# Mutating a minibinder against L-threonylcarbamoyladenylate synthase

The target was L-threonylcarbamoyladenylate synthase from Phaeodactylibacter.

Target sequence: MTVLRDGGLLLYPTDTVWSVGCDATDPEALRRLRAMKSIDQHECLELLVDSPKMLKQYIAHFHPRIETLLSFHLRPLTVRYERGRNLPQEALDQEGSIAIRIVQDEYCQSLIRKLGRPIVALPADLKPGSFPANFGAISSDIIEQVDYIVHHRRNDKSIAQPSVMVQLGHKDELEFLRE

Starting binder: HYNFEGMSADEIERRVEEALARGPSEAEFREIKDRLFTVIARRARRGENPADVRRLIDFMFDILDRAQ

Folding the sequences together gives this model.
């Protein structure tokens, strides 16, 4: 918890894959994380929130179709929203978009609740589009660059899968960005 | 157990409607929704038959809206 409040980078398990993250409202932490992952401003970051109530604080518009989709606890689902709110530009892409997941994992919900703000969750892998299967798959390059490595679930050998990612496109049609 | 891979949009819709008409358990209904979402996501990402994918998305939302 202190690491997040101090603007540090955290390596932690989620309801999907092991992720690197920081306080989503800390511009310096966000710039550091983007540099580590080689992610420029053409891409928005992915955030974790603990509830629909918290989600609504960070998006300009919550479309009824997305609300319906999120109300059914299917698979871990990330939605890319057209306009983020109450977030530094460093979290958003050039168009102001932001990707957010309501995390299902009790550990992550506890982190978010204690911080009181969203936490960034980027896959703990340096290769673009690559996802670590478990803690053992995470390269030493990442381990050396974070400020703290969570102990929880380091021995979990289960093979993790990333979230499905969607957005509403033209005429409010659902588009799948990752499956 | 529901597996929609390889089925046409017509067959998927028919099978889902038949299953719903039988009054599925909460667990069975969850599986139907999850499998429907999964096949849609896979076909959308693979670029398979865009008109059928759009149709299935609309069908999925119809199913979800009824459940509310």
């Amino acid at each position: 918890m202190t690491v997040l409040r101090d603007g540090g980078l955290l390596l932690y398990p989620t309801d999907t894959v092991w992720s690197v993250g920081c306080d989503a409202t800390d511009p310096e932490a966000l710039r550091r994380l983007r540099a580590m992952k080689s992610i420029d401003q053409h891409e928005c970051l992915e955030l974790l929130v603990d509830s629909p109530k918290m989600l609504k604080q960070y998006i300009a518009h919550f479309h009824p179709r997305i609300e319906t989709l999120l109300s059914f606890h299917l698979r871990p689902l990330t939605v890319r929203y057209e306009r983020g709110r109450n977030l530094p530009q460093e979290a958003l892409d050039q168009e102001g978009s932001i990707a957010i997941r309501i995390v299902q994992d009790e550990y992550c919900q506890s982190l978010i609740r204690k911080l009181g703000r969203p936490i960034v969750a980027l896959p703990a892998d340096l290769k673009p589009g690559s996802f670590p299967a478990n803690f053992g798959a995470i390269s030493s390059d990442i381990i050396e660059q974070v400020d703290y490595i969570v102990h929880h679930r380091r021995n979990d050998k289960s093979i993790a899968q990333p979230s499905v990612m969607v957005q509403l496109g033209h005429k409010d049609e659902l588009e799948f960005l990752r499956e | 157990h529901y597996n929609f891979e390889g089925m046409s949009a017509d067959e998927i819709e028919r099978r889902v409607e038949e299953a719903l008409a039988r009054g599925p358990s909460e667990a069975e209904f969850r599986e139907i929704k999850d499998r429907l979402f999964t096949v849609i996501a896979r076909r959308a990402r693979r670029g398979e038959n865009p008109a059928d994918v759009r149709r299935l998305i609309d069908f999925m939302f119809d199913i979800l809206d009824r459940a509310q």

All structures and binding outcomes here were computed predictions, untested by experiment.

## Arg54 to His and Gln68 to Met

With Arg54 to His and Gln68 to Met, the design was expected to bind about as well as the start. In helix 3, His54 turned a marginal contact with target Glu173 into a hydrogen bond. At the binder's C-terminus, Met68 lay against target Thr68 and Phe72 but lost glutamine's hydrogen bond to Thr68. Gain and loss may have cancelled, and the start remained the running best.

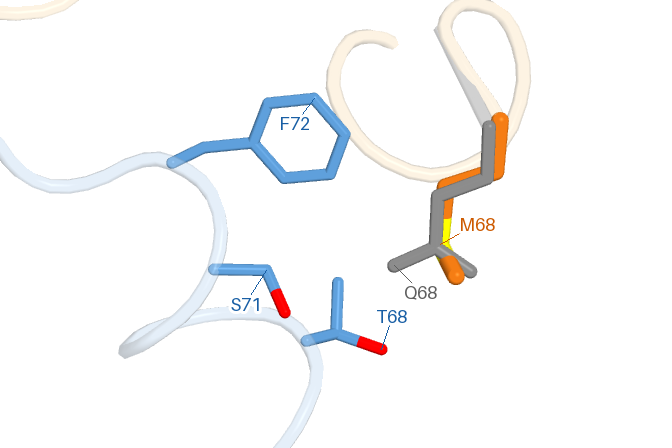
Gln68 to Met, with the old side chain gray, the new one orange, and target Thr68, Ser71 and Phe72 blue. Only one of the repeated predictions is pictured each time, with dashes for its possible hydrogen bonds; only those that persist from model to model count as bonds in the text.

## Arg30 to Val

Arg30 to Val, in helix 2, left expected binding about the same and was not kept. The arginine had no stable target contact and valine only grazed target His73, so little changed at the interface.

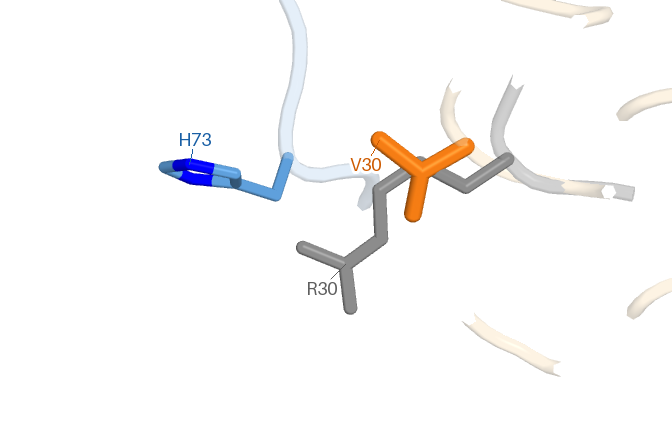
Arg30 to Val beside target His73.

## Ala41 to Pro

Ala41 to Pro was expected to give a weaker binder. Alanine rested on target Phe176, while proline also reached Val164 and Glu179. Proline lacks a backbone amide hydrogen, so strain in helix 2 may have outweighed the added contacts.

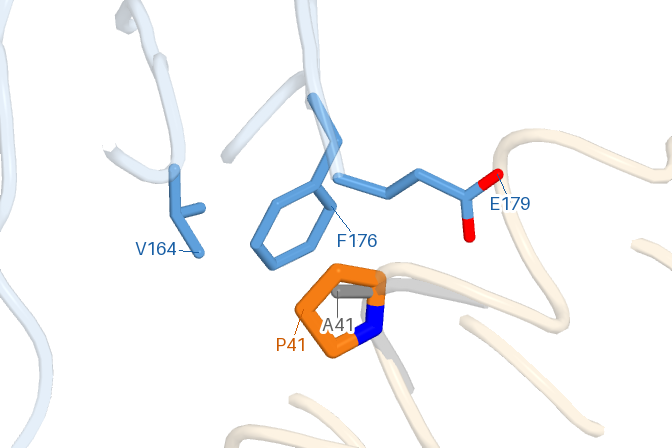
Ala41 to Pro with target Val164, Phe176 and Glu179.

## Met60 to Thr and Leu64 to Ser

Combining Met60 to Thr and Leu64 to Ser in helix 3 was expected to make a much weaker binder. Leucine had covered target Thr68, Leu69 and Phe72, a patch that small, polar serine hardly reached. Thr60 met target Phe72 in place of methionine's faint contacts with Leu69 and Leu174, and binder Arg45 lost its hydrogen bond to the target's Phe176 backbone. Poorer nonpolar burial probably contributed.

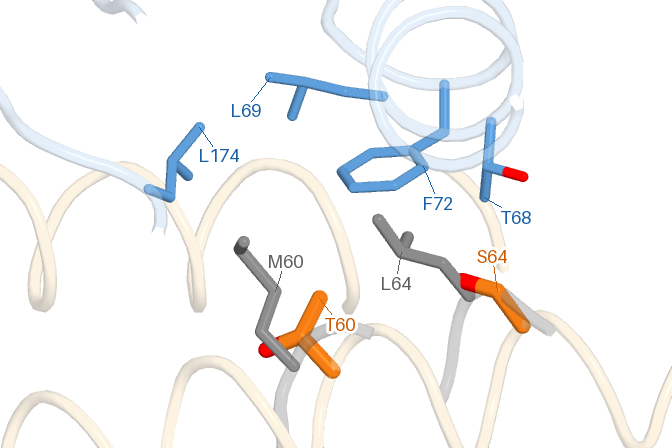
Met60 to Thr and Leu64 to Ser with target Thr68, Leu69, Phe72 and Leu174.

## Asp34 to Pro and Phe61 to Leu

A much weaker binder was expected from Asp34 to Pro with Phe61 to Leu. Asp34 had contacted target Arg75, and Phe61 target Arg65 and Leu174, but this design could not be placed reliably. A distorted helix 2, the missing ring in helix 3, or both could have been responsible.

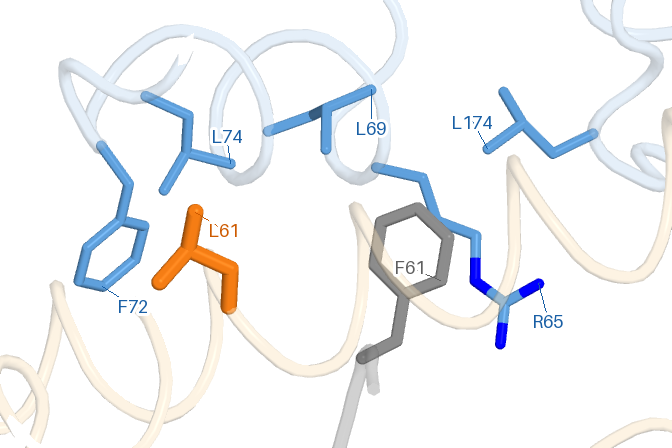
Phe61 to Leu, laid onto the earlier pose, near target Arg65, Leu69 and Leu174.

## Arg45 to His and Gln68 to Phe

The design carrying Arg45 to His and Gln68 to Phe was expected to be a weaker binder. From helix 2, Arg45 had hydrogen bonded to the backbone of target Phe176 and Leu177. Histidine kept the Leu177 bond and added one to target Glu179, which also formed a salt bridge with binder Arg46. Phe68 made no lasting target contact, and the losses apparently exceeded the gains.

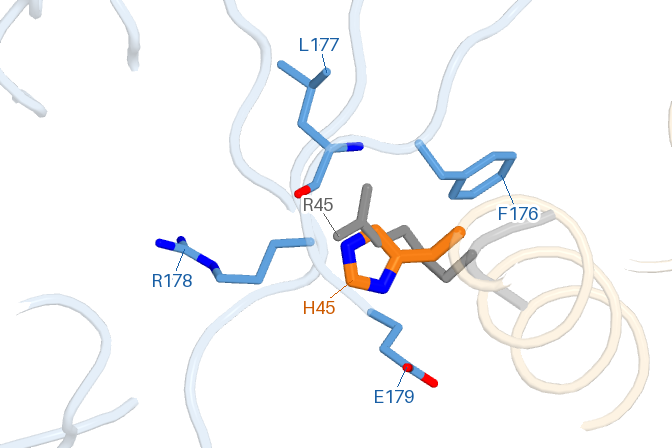
Arg45 to His with target Phe176, Leu177, Arg178 and Glu179.

## Arg42 to Asn and Ile57 to Phe

Arg42 to Asn and Ile57 to Phe were together expected to yield a much weaker binder. Arg42 in helix 2 had touched target Glu179, and Ile57 in helix 3 had sat against target Leu174 and Phe176. No dependable binding arrangement emerged, so crowding by the larger ring was only one possible cause.

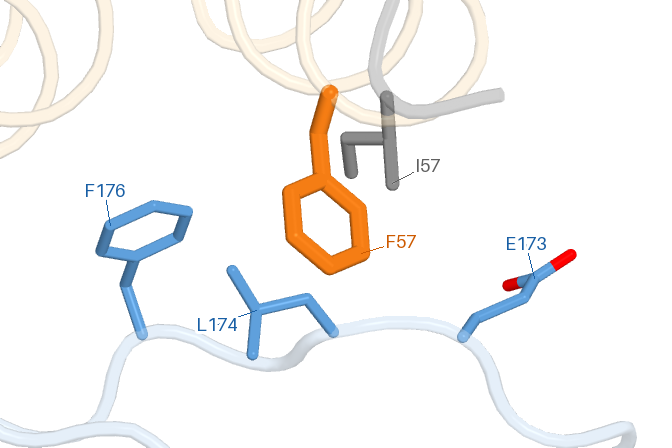
Ile57 to Phe with target Glu173, Leu174 and Phe176.

## Ile57 to Val and Leu64 to Arg

With Ile57 to Val and Leu64 to Arg, the binder was expected to be weaker. The shorter valine only brushed target Leu174 and Phe176, while Arg64 retained target Thr68 and Phe72 but lost Leu69. Both mutations thinned hydrophobic contact, which gains elsewhere seemingly failed to offset.

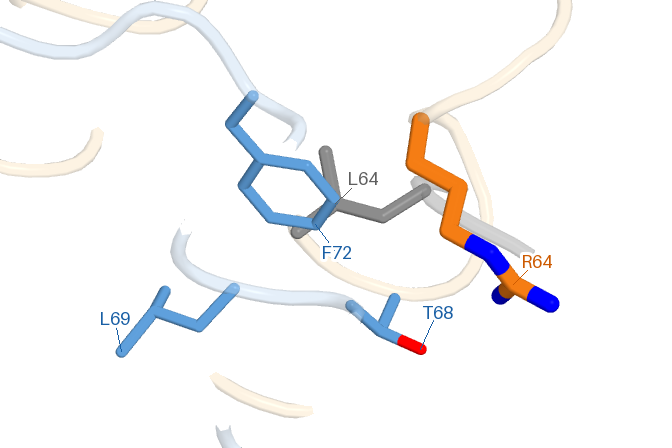
Leu64 to Arg with target Thr68, Leu69 and Phe72.

## Leu64 to Ser

Leu64 to Ser alone was expected to produce a weaker binder. Serine lost target Leu69 and scarcely reached Thr68 and Phe72, although binder Arg30 and Met60 now met that ring. This suggested that the patch needed leucine's nonpolar bulk. The drop was smaller than in the earlier pairing, implying that Met60 to Thr had added harm there.

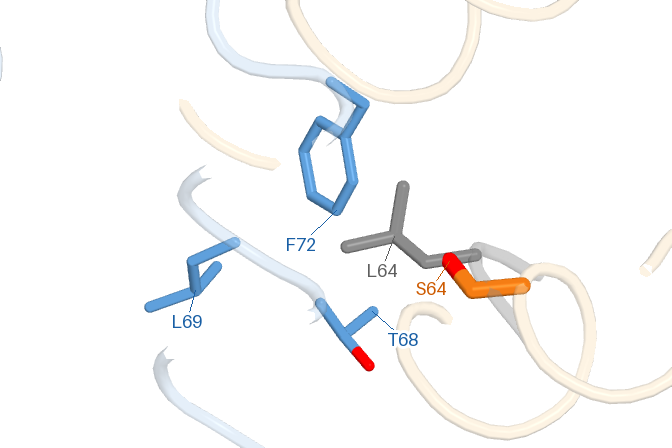
Leu64 to Ser with target Thr68, Leu69 and Phe72.

## Ala19 to Leu and Glu26 to Pro

The design carrying Ala19 to Leu and Glu26 to Pro was expected to be a stronger binder and became the running best. Neither position held a target contact before or after. Elsewhere, binder Phe29 gained contact with target Phe72, binder Met60 reached target Leu69, and binder Asp34 hydrogen bonded to the target's Arg75 backbone.

The effect was presumably indirect. Leucine in helix 1 might have improved internal packing, or proline might have steadied the beginning of helix 2, where it is usually well tolerated. Neither was tested alone, and both were carried forward.

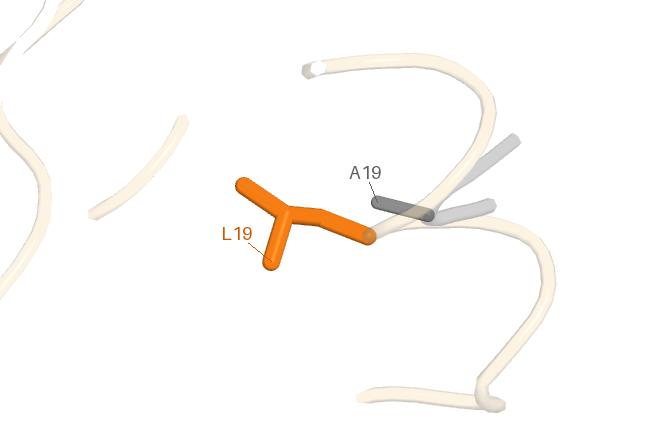
Ala19 to Leu, with no target residue near enough to draw.

## Asp34 to Gly and Arg45 to Glu

Asp34 to Gly with Arg45 to Glu was expected to give a much weaker binder than the new running best. Asp34 had hydrogen bonded to the backbone of target Leu74 and Arg75, and Arg45 to that of target Phe176 and Leu177. These bonds vanished as the binder repositioned, with Glu45 forming a salt bridge to target Arg65. The original pair had probably helped orient helix 2.

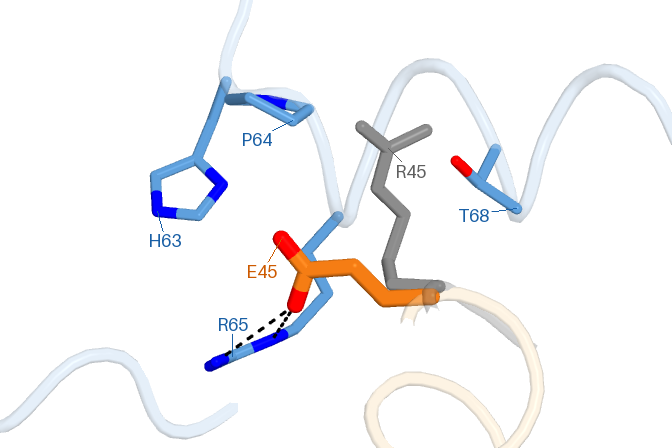
Arg45 to Glu near target Pro64 and Arg65, with the old binder laid onto the new pose.

## Phe61 to Gln

After Phe61 to Gln, the binder was expected to be much weaker. Glutamine kept target Leu174 but traded Arg65 for Glu173, and binder Phe29, Asp34 and Arg42 also lost contacts. A broad ring likely suited the target's leucine and arginine stem better than a polar amide did.

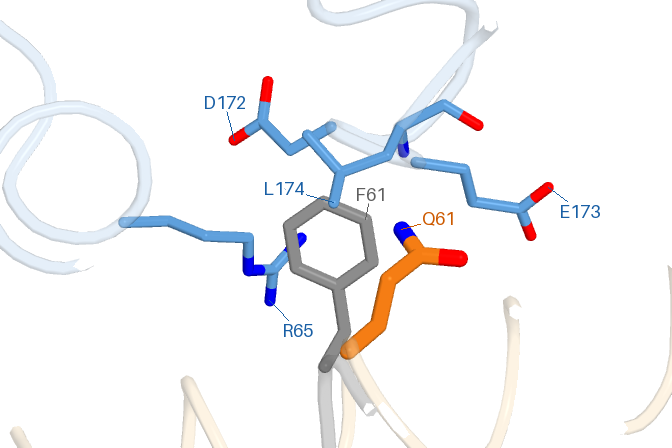
Phe61 to Gln near target Arg65, Glu173 and Leu174, with the old binder laid onto the new pose.

## Ala44 to Leu

Ala44 to Leu, in helix 2, was expected to make a much weaker binder. Alanine had sat against target Phe176, whereas the leucine design found no reliable placement. There was probably little room for more than a methyl group beside that ring.

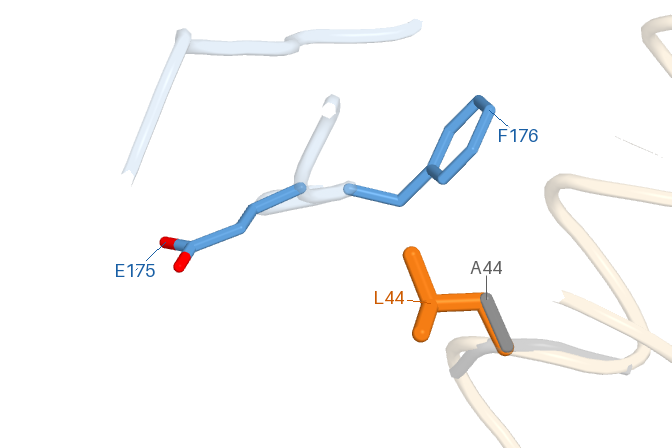
Ala44 to Leu, laid onto the earlier pose, beside target Glu175 and Phe176.

## Asp34 to Gln and Arg45 to His

A weaker binder was expected from Asp34 to Gln with Arg45 to His. The binder sat differently and gave up the pair's original hydrogen bonds: Gln34 now bonded to the backbone of target Phe176, while His45 lay against target Pro64 and Arg65. This again suggested that the two positions helped set its orientation.

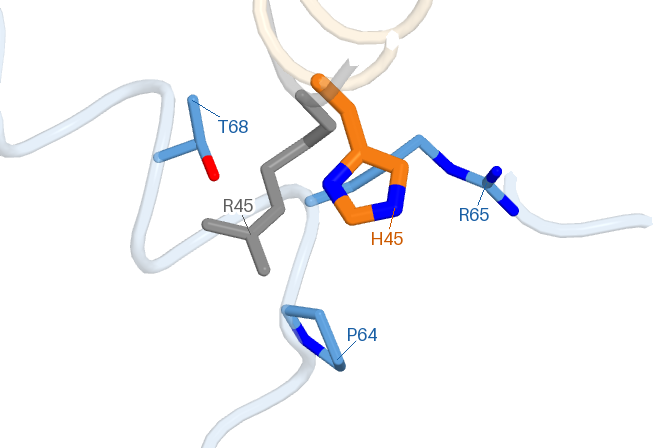
Arg45 to His near target Pro64, Arg65 and Thr68, with the old binder laid onto the new pose.

## Phe29 to Leu and Ala41 to Lys

Phe29 to Leu and Ala41 to Lys, both in helix 2, were expected to yield a much weaker binder. The original residues had touched target Phe72 and Phe176, respectively. Lysine may have been too long and charged for alanine's place, but the modelled complex was too uncertain to show this, and the mutations were not separated.

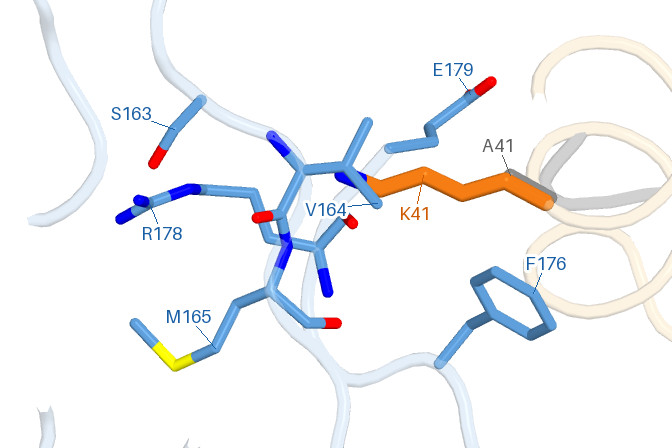
Ala41 to Lys, laid onto the earlier pose, near target Val164, Phe176 and Glu179.

## Gln68 to Glu

With Gln68 to Glu, the design was expected to be a weaker binder. Glutamate lost the hydrogen bond to target Thr68 and only skimmed Phe72, while binder Phe29 and Met60 also lost contacts. A negative charge, unable to donate a hydrogen bond, may have suited this patch less than the neutral amide.

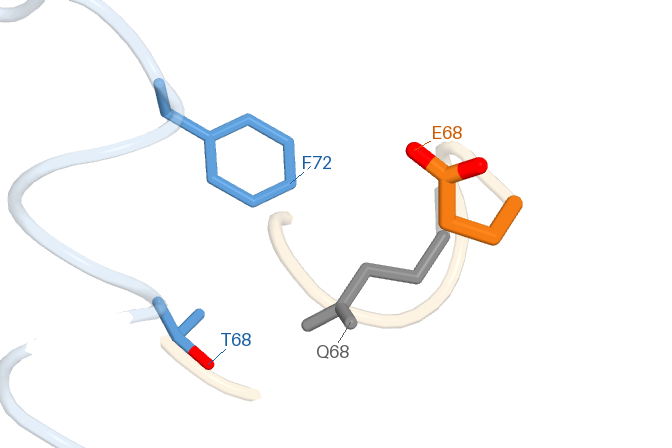
Gln68 to Glu with target Thr68 and Phe72.

## Lys33 to His

Lys33 to His, in helix 2, was expected to give a stronger binder and was kept. Lysine had leaned on target Phe72, whereas histidine hydrogen bonded to target His73. Binder Arg30 gained contact with target Leu74, and binder Asp34 formed a salt bridge with target Arg75, giving up its bond to that residue's backbone and its packing against Leu74. Binder Arg42 lost target Glu179. The compact polar ring plausibly fitted the target loop better than flexible lysine.

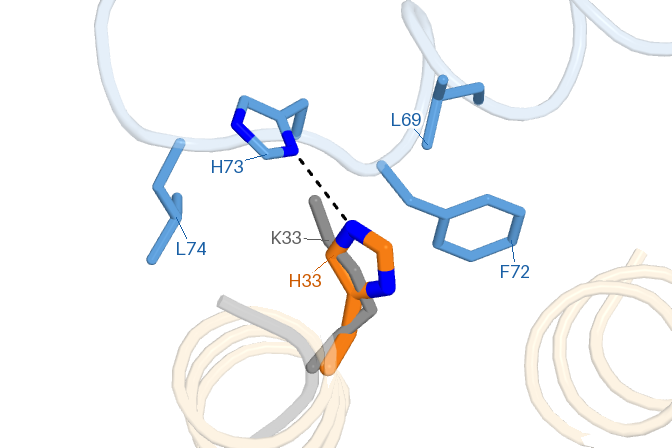
Lys33 to His with target Leu69, Phe72, His73 and Leu74.

## Ala19 to Leu, Glu26 to Pro and Lys33 to His together

The best design overall carried these three mutations and was expected to be a much stronger binder than the start.

Final binder: HYNFEGMSADEIERRVEELLARGPSPAEFREIHDRLFTVIARRARRGENPADVRRLIDFMFDILDRAQ

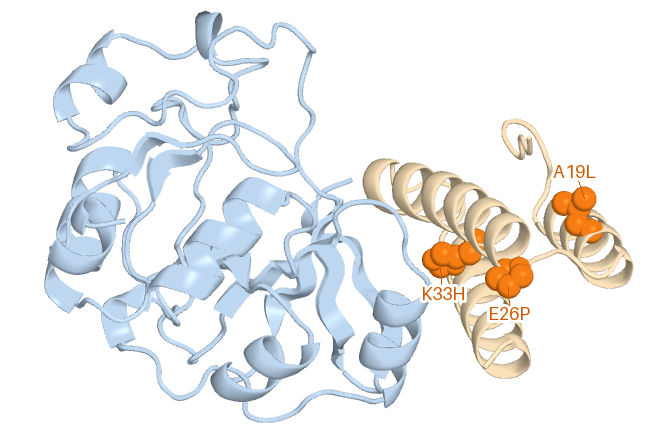
The final complex, with the target pale blue, the binder pale orange and the mutated side chains as orange spheres.

## What the predictions favored

The predictions favored nonpolar coverage of two target patches. Binder Phe37, Ile40, Ala41, Ala44 and Ile57 surrounded target Phe176, with small side chains apparently needed at 44 and perhaps 41. Binder Phe29, Leu64 and Ala67 covered target Phe72. Large hydrophobic side chains were preferred at 64 and at 61, which met target Arg65 and Leu174.

Around these patches, the favored polar pairings were binder His33 with target His73, binder Asp34 with target Arg75, binder Arg45 with the target backbone at Phe176 and Leu177, and a neutral residue such as binder Gln68 with target Thr68. Away from the interface, binder Leu19 and Pro26 were favored as a pair.

The predictions argued against proline in the middle of helix 2, bulk at 44, polar replacements at 61 or 64, an acidic side chain at 68, and replacing Asp34 and Arg45 together.